The target was the chromosomal replication initiator DnaA C-terminal domain-containing protein from Paracoccus.

Target sequence: MTPAQIEEARAIAAQPGRAAVMRAIRDVSAQSGVPVGAIMGHDRRPRIVAARHLAMRVAHDAGVPLAEIGRVMGRDHTSVMHAVRKSPIRTEVRG

Starting minibinder sequence: MSEEDKRLLRIAKRLLREAREKAKKSKAARKLLKKMEKIVEEYERTGKLTPPIRLRHLVYLQEIIDRADKPEEFDKYEKDFEGW

Here is the predicted structure of the unmutated complex.
């Protein structure tokens, strides 16, 4: 790897977005009782799905882009967009 | 108020806006929305968040949004929300 490639890999690994997503998952897990593994997995039970979607929303509120949330959680960004209720057509000012 | 409380309040306000349309079909959902709206309203009037908003409460709001197409299933679990 070139020095530039090494520095890019460090910047990606240090991205605050990944830490924010993992923190959101842990926080929702601790308060809801839904395990971290279930939140990150594919269990379709309604309470687990709601916890998963809330973790995505918490991370997004912290400023993490939808694509990054999806990458960390193993989901495509369309799935994340549905969870955070931002449609591609909708324009909304965040406070 | 802590930074976490500010974040949870911001999320709660957004979830409330999204859930209002969907809660019209569920009695349990309307009751939960009314409770959360009173908490937010009191904060905006007084500057005090009483009681504190918990992520557990927000999971319930998110469930309202997710289950809007099956409101009768949400109403089945009304007892789960009574401790709030």
């Amino acid at each position: 790897m070139t020095p530039a490639q090494i520095e890019e890999a460090r910047a990606i690994a240090a991205q605050p977005g990944r830490a924010a997503v993992m923190r959101a998952i842990r926080d929702v897990s601790a308060q809801s009782g839904v395990p971290v593994g279930a939140i990150m997995g594919h269990d379709r039970r309604p309470r687990i799905v709601a916890a998963r979607h809330l973790a995505m929303r918490v991370a997004h509120d912290a400023g993490v882009p939808l694509a990054e949330i999806g990458r960390v959680m193993g989901r495509d960004h369309t799935s994340v967009m549905h969870a955070v209720r931002k449609s591609p057509i909708r324009t909304e000012v965040r406070g | 108020m802590s930074e976490e409380d500010k974040r949870l309040l911001r999320i709660a306000k957004r979830l409330l806006r999204e859930a209002r349309e969907k809660a019209k079909k569920s009695k349990a959902a309307r009751k939960l929305l009314k409770k959360m709206e009173k908490i937010v309203e009191e904060y905006e009037r007084t500057g005090k968040l009483t009681p504190p908003i918990r992520l557990r409460h927000l999971v319930y709001l998110q469930e309202i949004i997710d289950r809007a197409d099956k409101p009768e299933e949400f109403d089945k679990y009304e007892k789960d929300f009574e401790g709030w």

Every structure and outcome here reflects a computed view of the interface, and none was measured in a laboratory.

The first trial changed the binder's isoleucine 11 to leucine, valine 59 to alanine and phenylalanine 81 to leucine, giving a far poorer predicted binder than the start. Ile11, in helix 1, had rested against target Val58 and Asp61, while Val59, in helix 3, had covered target Ala50, Ala51 and Leu54. Phe81, in helix 4, had no consistent contact. The variant could not be placed reliably. Lost hydrophobic packing was a plausible cause, though no single mutation could be blamed.

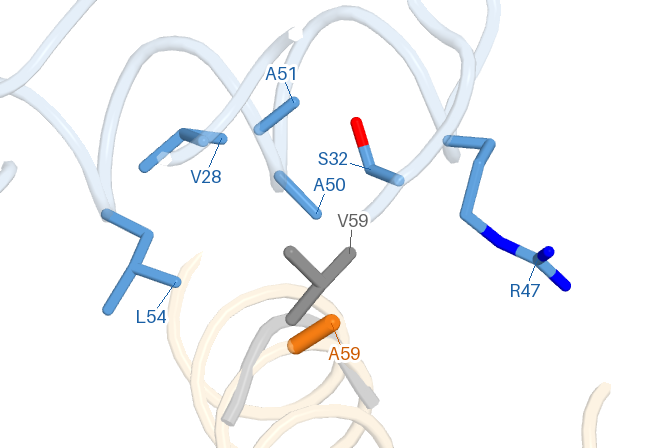
Valine 59 to alanine, overlaid on the earlier pose, with the old side chain gray, the new one orange and target residues, including Ala50, Ala51 and Leu54, blue. Throughout, dashed lines are the polar contacts of just the one model drawn; the discussion ignores those that don't recur across predictions.

Leucine 55 to isoleucine, also made on the start, was expected to hurt badly. Leu55, in helix 3, had nestled against target Asp27, Val28 and Gln31, with a backbone hydrogen bond to Gln31. Isoleucine left the binding mode uncertain. Since it is just as hydrophobic but branches nearer the backbone, shape probably mattered here.

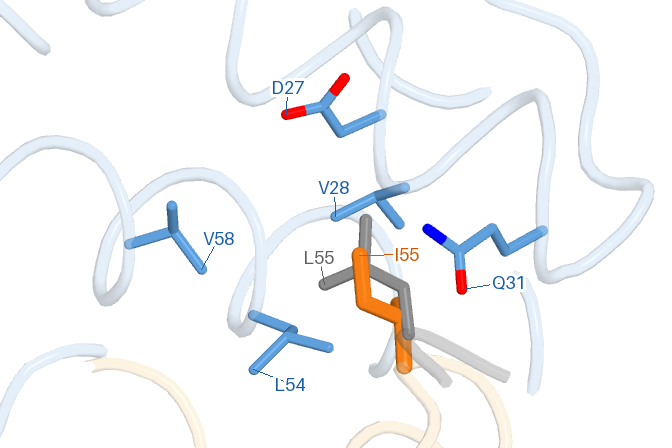
Leucine 55 to isoleucine, beside target Asp27, Val28 and Gln31.

Aspartate 66 to valine was predicted to be very harmful. This helix 3 aspartate had leaned on target His53 and hydrogen bonded to it. A valine side chain cannot make that bond, which may explain why no convincing complex emerged.

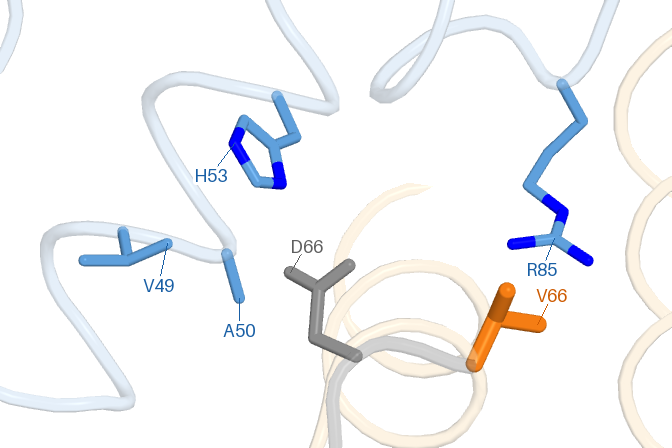
Aspartate 66 to valine, superposed on the earlier pose near target Val49, Ala50 and His53.

Changing isoleucine 65 to tyrosine produced a much poorer predicted binder. Ile65, in helix 3, had no persistent target contact, so lost interactions did not explain the variant's uncertain placement. The larger ring may have crowded its surroundings.

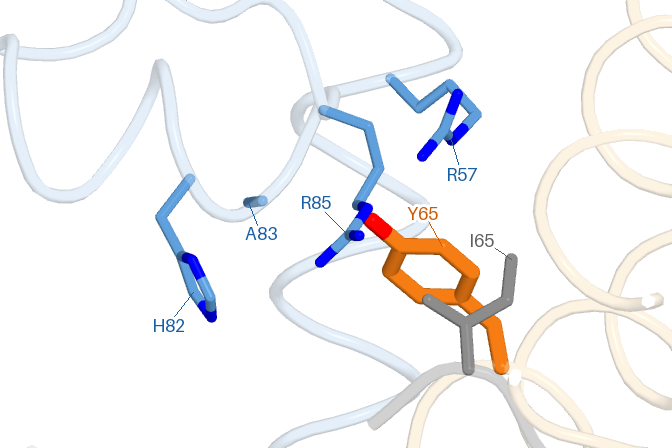
Isoleucine 65 to tyrosine, overlaid on the earlier pose with target Arg57, His82, Ala83 and Arg85.

The next trial paired leucine 58 to arginine with glutamate 63 to aspartate, and was expected to hurt severely. Along helix 3, Leu58 had met target Leu54, while Glu63 had formed a salt bridge with target Arg47 and touched Ala50. No dependable arrangement remained. Putting a charge into a leucine pairing seemed costly, but shortening the acid could also have contributed.

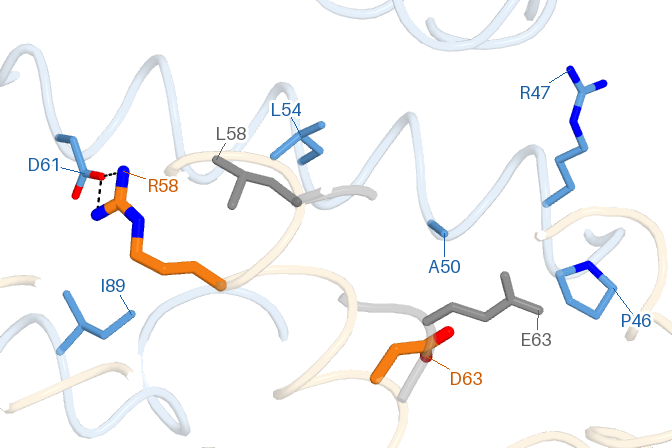
Glutamate 63 to aspartate and leucine 58 to arginine, with target Arg47, Ala50 and Leu54.

Together, glutamine 62 to isoleucine and glutamate 63 to leucine were predicted to be highly harmful. Gln62, in helix 3, had lain across target Ala50, His53 and Leu54 while hydrogen bonding to Arg57. The hydrophobic replacements could supply neither that bond nor the salt bridge to target Arg47, a possible reason the binder's position became unclear.

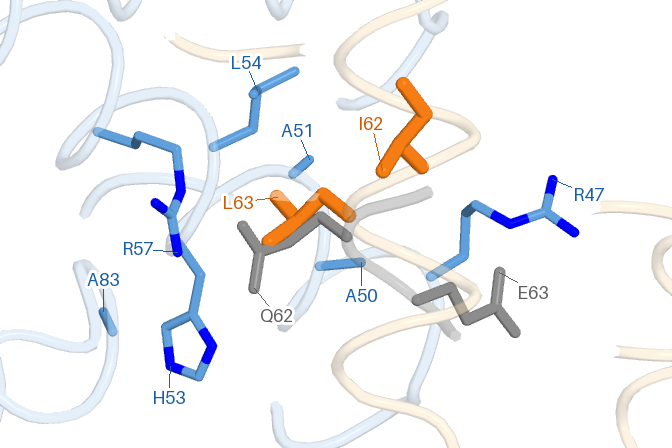
Glutamate 63 to leucine and glutamine 62 to isoleucine, set on the earlier pose by target Arg47, His53 and Arg57.

Arginine 54 to leucine with leucine 58 to arginine made a far poorer predicted binder. The binder's Arg54, in the loop before helix 3, had only grazed target Gln31, whereas its Leu58 had made hydrophobic contact with target Leu54. Both variants carrying Arg58 lacked a credible docking, which cast suspicion on that mutation without isolating it.

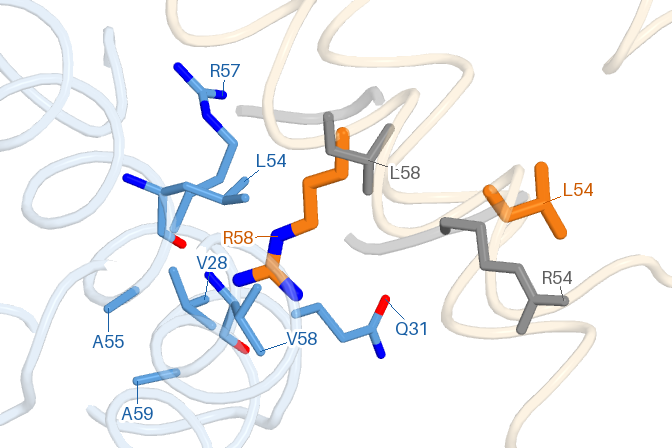
Leucine 58 to arginine and arginine 54 to leucine, overlaid on the earlier pose near target Gln31, Leu54 and Arg57.

On its own, glutamine 62 to aspartate was expected to hurt greatly. An acid might seem a natural partner for target Arg57, yet the modelled complex became unreliable. Aspartate is shorter than glutamine, and perhaps could not reach the arginine while also bringing charge against target Ala50 and Leu54.

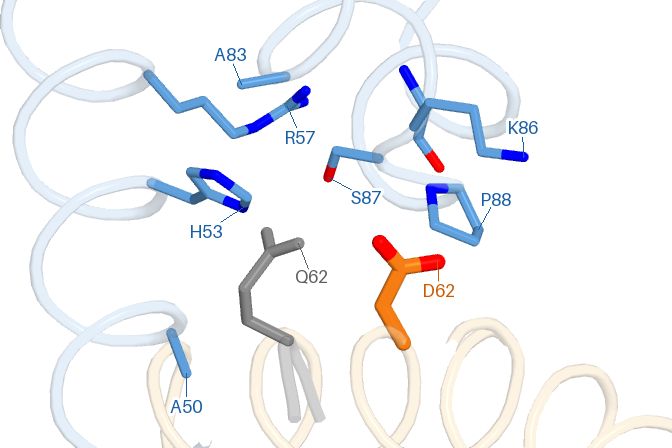
Glutamine 62 to aspartate, with target Ala50, His53 and Arg57.

Arginine 54 to lysine was predicted to be helpful, and this variant replaced the start as the current lead. Either side chain merely brushed target Gln31 from the loop, and the positive charge was retained. Elsewhere, binder Val59 gained contact with target Arg47. Helix 3 may have settled a little differently, but the local contacts did not explain the gain.

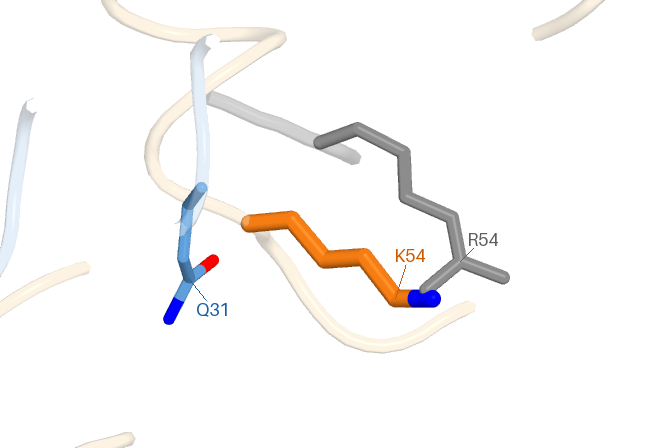
Arginine 54 to lysine, next to target Gln31.

On that background, glutamate 3 to serine, arginine 10 to glycine and leucine 55 to isoleucine gave a much poorer predicted binder. In helix 1, Glu3 had no regular partner on the target, but Arg10 had formed a salt bridge with target Asp61. Glycine removes that charge and tends to destabilize helices. Still, Ile55 alone had been enough to unsettle the starting complex, and could account for the same behavior here.

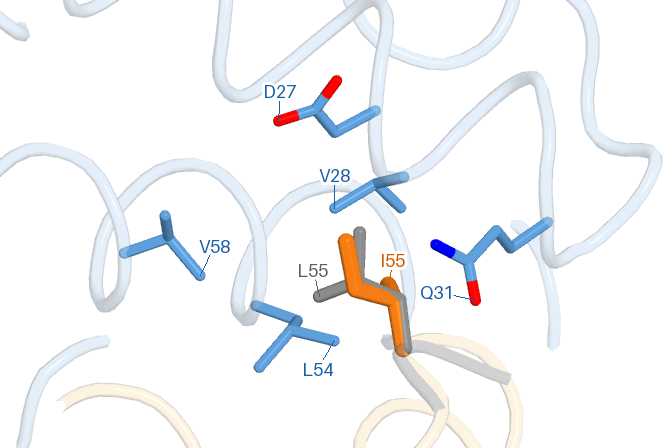
Leucine 55 to isoleucine, among target Asp27, Val28, Gln31 and Leu54.

Lysine 54 to leucine plus arginine 56 to serine was expected to do substantial harm. Lys54 had skimmed target Gln31, and Arg56, in helix 3, had lightly touched target Gln31 and Ser32. Such marginal contacts did not explain the loss of a well-defined complex. Leucine at binder position 54 had again come with another mutation, leaving its own effect unknown.

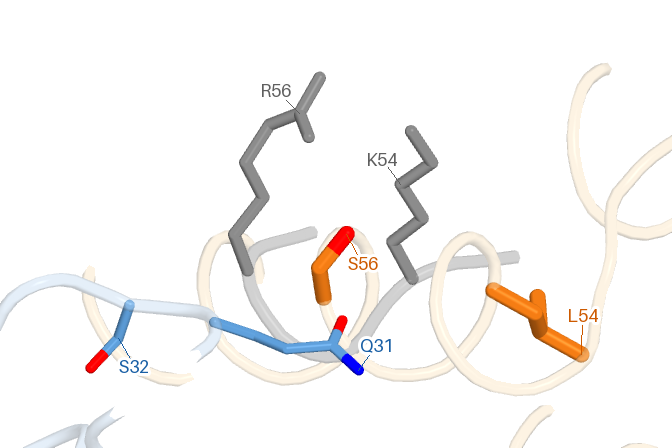
Arginine 56 to serine and lysine 54 to leucine, superposed on the earlier pose beside target Gln31 and Ser32.

Aspartate 66 to alanine was predicted to be strongly harmful. It removed the hydrogen bond to target His53, and the binder could no longer be positioned with confidence. Alanine is small and comfortable in a helix, so the result shared with valine pointed to the missing carboxylate more than to awkward branching.

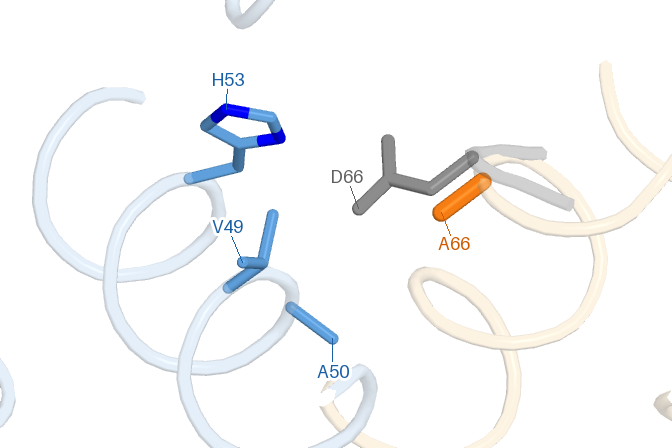
Aspartate 66 to alanine, laid over the earlier pose with target Val49, Ala50 and His53.

Tyrosine 60 to glutamine yielded a poorer predicted binder than the current lead. The helix 3 tyrosine had lain against target Arg47. Glutamine made no lasting contact, and binder Val59 also lost touch with that arginine. An aromatic ring offers arginine a broad surface, which the flexible amide presumably could not replace.

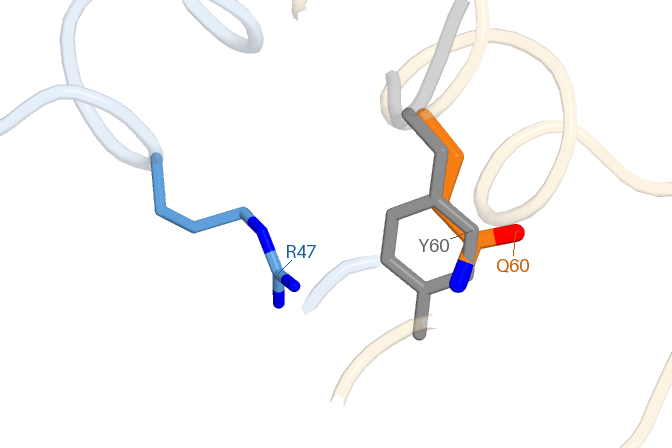
Tyrosine 60 to glutamine, alongside target Arg47.

Combining arginine 7 to methionine, isoleucine 11 to tryptophan and tyrosine 77 to phenylalanine was expected to hurt considerably. In the current lead, Arg7 of helix 1 had hydrogen bonded to the backbone of target Val58 and formed a salt bridge with Asp61, while Ile11 sat against the same residues. Tyr77, in helix 4, had no stable contact. The variant had no trustworthy placement, perhaps through lost polar bonds, the bulk of tryptophan, or both.

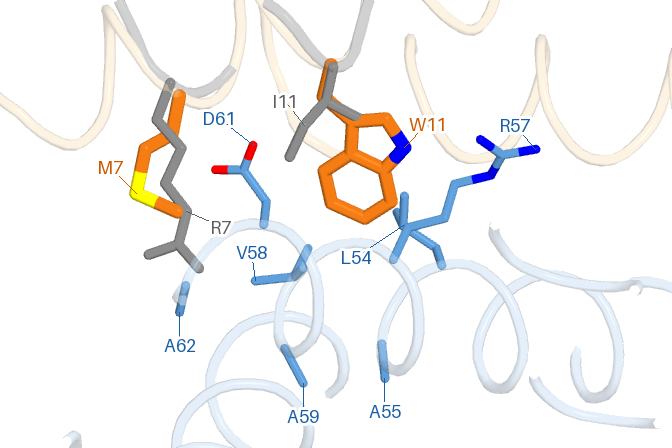
Isoleucine 11 to tryptophan and arginine 7 to methionine, overlaid on the earlier pose near target Val58 and Asp61.

With glutamine 62 to phenylalanine and tyrosine 77 to phenylalanine, the design became a far poorer predicted binder. Gln62 had fitted against target Ala50 and His53 and bonded to Arg57, while Tyr77 had no sustained contact to lose. A rigid, nonpolar ring at position 62 seemed the likelier reason for the uncertain docking, though it was not tested alone.

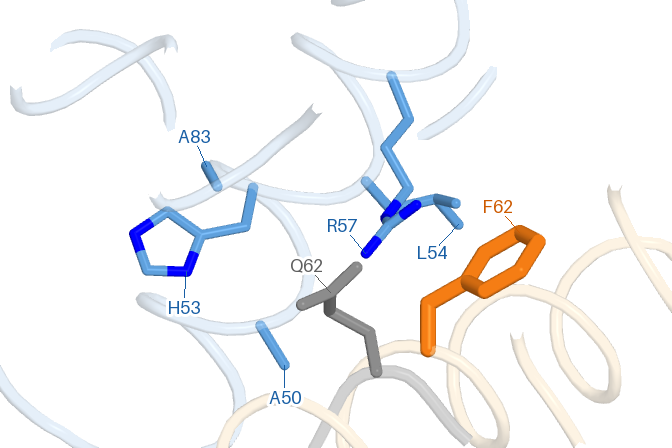
Glutamine 62 to phenylalanine, set on the earlier pose with target Ala50, His53 and Arg57.

Alanine 28 to lysine, proline 51 to lysine and glutamate 63 to alanine were jointly expected to help, and all joined Lys54 in the current lead. Binder positions 28, in helix 2, and 51, in a loop, had no steady target contact before or after. Glu63 had touched target Pro46 and Ala50 and paired with Arg47, whereas Ala63 only grazed Ala50.

The surrounding contacts shifted too. Binder Arg56 settled against target Gln31 as Leu55 lost its backbone hydrogen bond there, and binder Tyr77 took over from Val59 and Tyr60 against target Arg47. The Glu63 salt bridge thus appeared dispensable in this setting, although the gain could not be assigned to any one mutation.

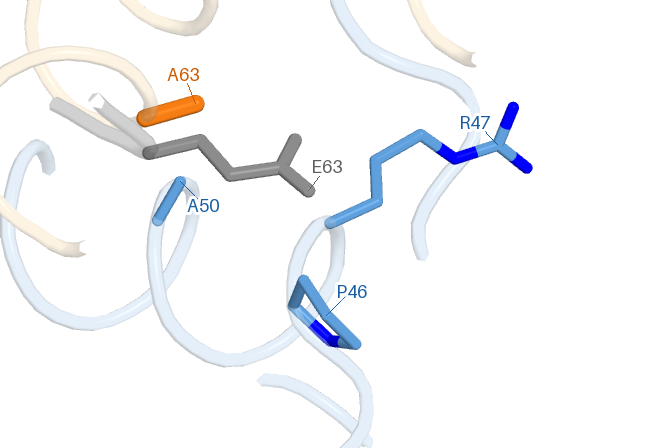
Glutamate 63 to alanine, near target Pro46, Arg47 and Ala50.

Glutamine 62 to isoleucine combined with aspartate 66 to leucine was predicted to be severely harmful. The original side chains had hydrogen bonded to target Arg57 and His53, respectively, and the hydrophobic pair gave no clear binding mode. This agreed with earlier signs that this stretch of helix 3 needed precisely placed polar groups.

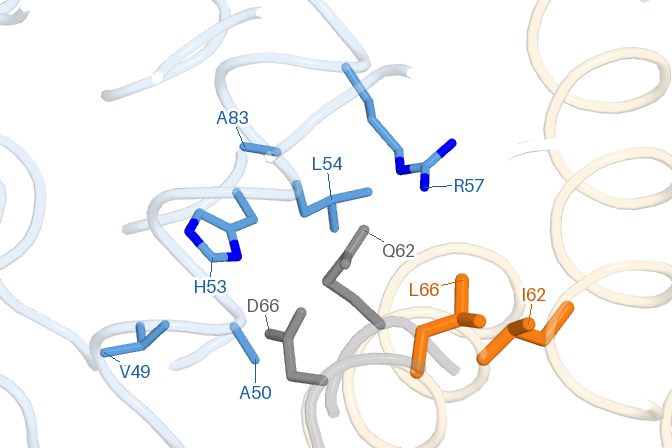
Glutamine 62 to isoleucine and aspartate 66 to leucine, superposed on the earlier pose by target Ala50, His53 and Arg57.

Lysine 28 to glutamate with tyrosine 43 to alanine made a better predicted binder, and both mutations were kept. Neither helix 2 position engaged the target consistently, before or after, so contacts did not explain the result. An indirect effect on the binder's fold or charge was possible.

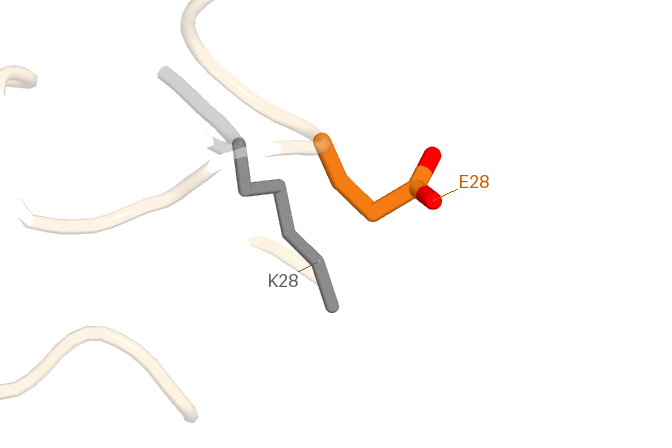
Lysine 28 to glutamate, with no target residue close enough to be drawn.

That variant was the best overall, a far better predicted binder than the start, with a confidently modelled interface. It carried alanine 28 to glutamate, tyrosine 43 to alanine, proline 51 to lysine, arginine 54 to lysine and glutamate 63 to alanine.

Final sequence: MSEEDKRLLRIAKRLLREAREKAKKSKEARKLLKKMEKIVEEAERTGKLTKPIKLRHLVYLQAIIDRADKPEEFDKYEKDFEGW

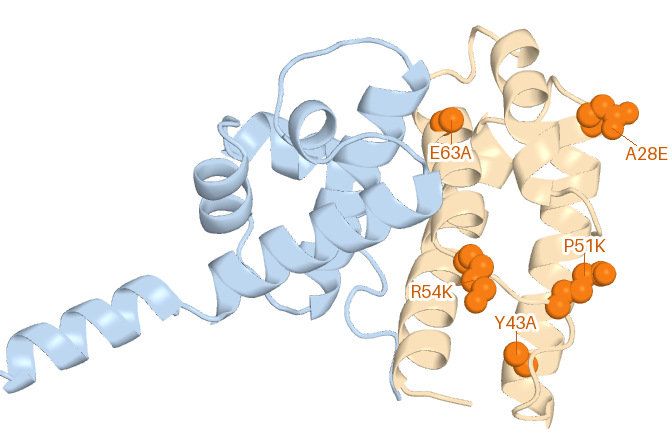
The whole final complex, with the target pale blue, the binder pale orange and side chains that differ from the start as orange spheres.

The predictions favored a binder whose helix 3 combined close hydrophobic fit with specific polar bonds. That meant Leu55 against target Asp27, Val28 and Gln31, with Leu58 and Val59 covering the target's Leu54 and Ala50 patch. It also meant Gln62 reaching target Arg57 and Asp66 bonding to target His53. Single mutations made the strongest case for keeping Leu55, Gln62 and Asp66, along with Ile65, which lay against target Lys86 in the final complex.

Around this center, the favored design matched the target's charges, pairing binder Arg10 with target Asp61, Glu18 with target Arg57 and Asp80 with target Arg47, although binder Arg7 ended up near the like charge of target Arg23. The binder's aliphatic Ile11 and Leu15 rested on target Val58 and Arg57, respectively, and its Arg56 hydrogen bonded to target Gln31. A binder tyrosine, first Tyr60 and later Tyr77, appeared to suit target Arg47.

The predictions disfavored isoleucine at binder position 55, tyrosine at 65, glutamine at 60 and every tested replacement of Gln62 or Asp66. Arginine at 58 was also suspect, though seen only in combinations. They favored leaving the central side chains intact while varying the loop, helix 2 and position 63.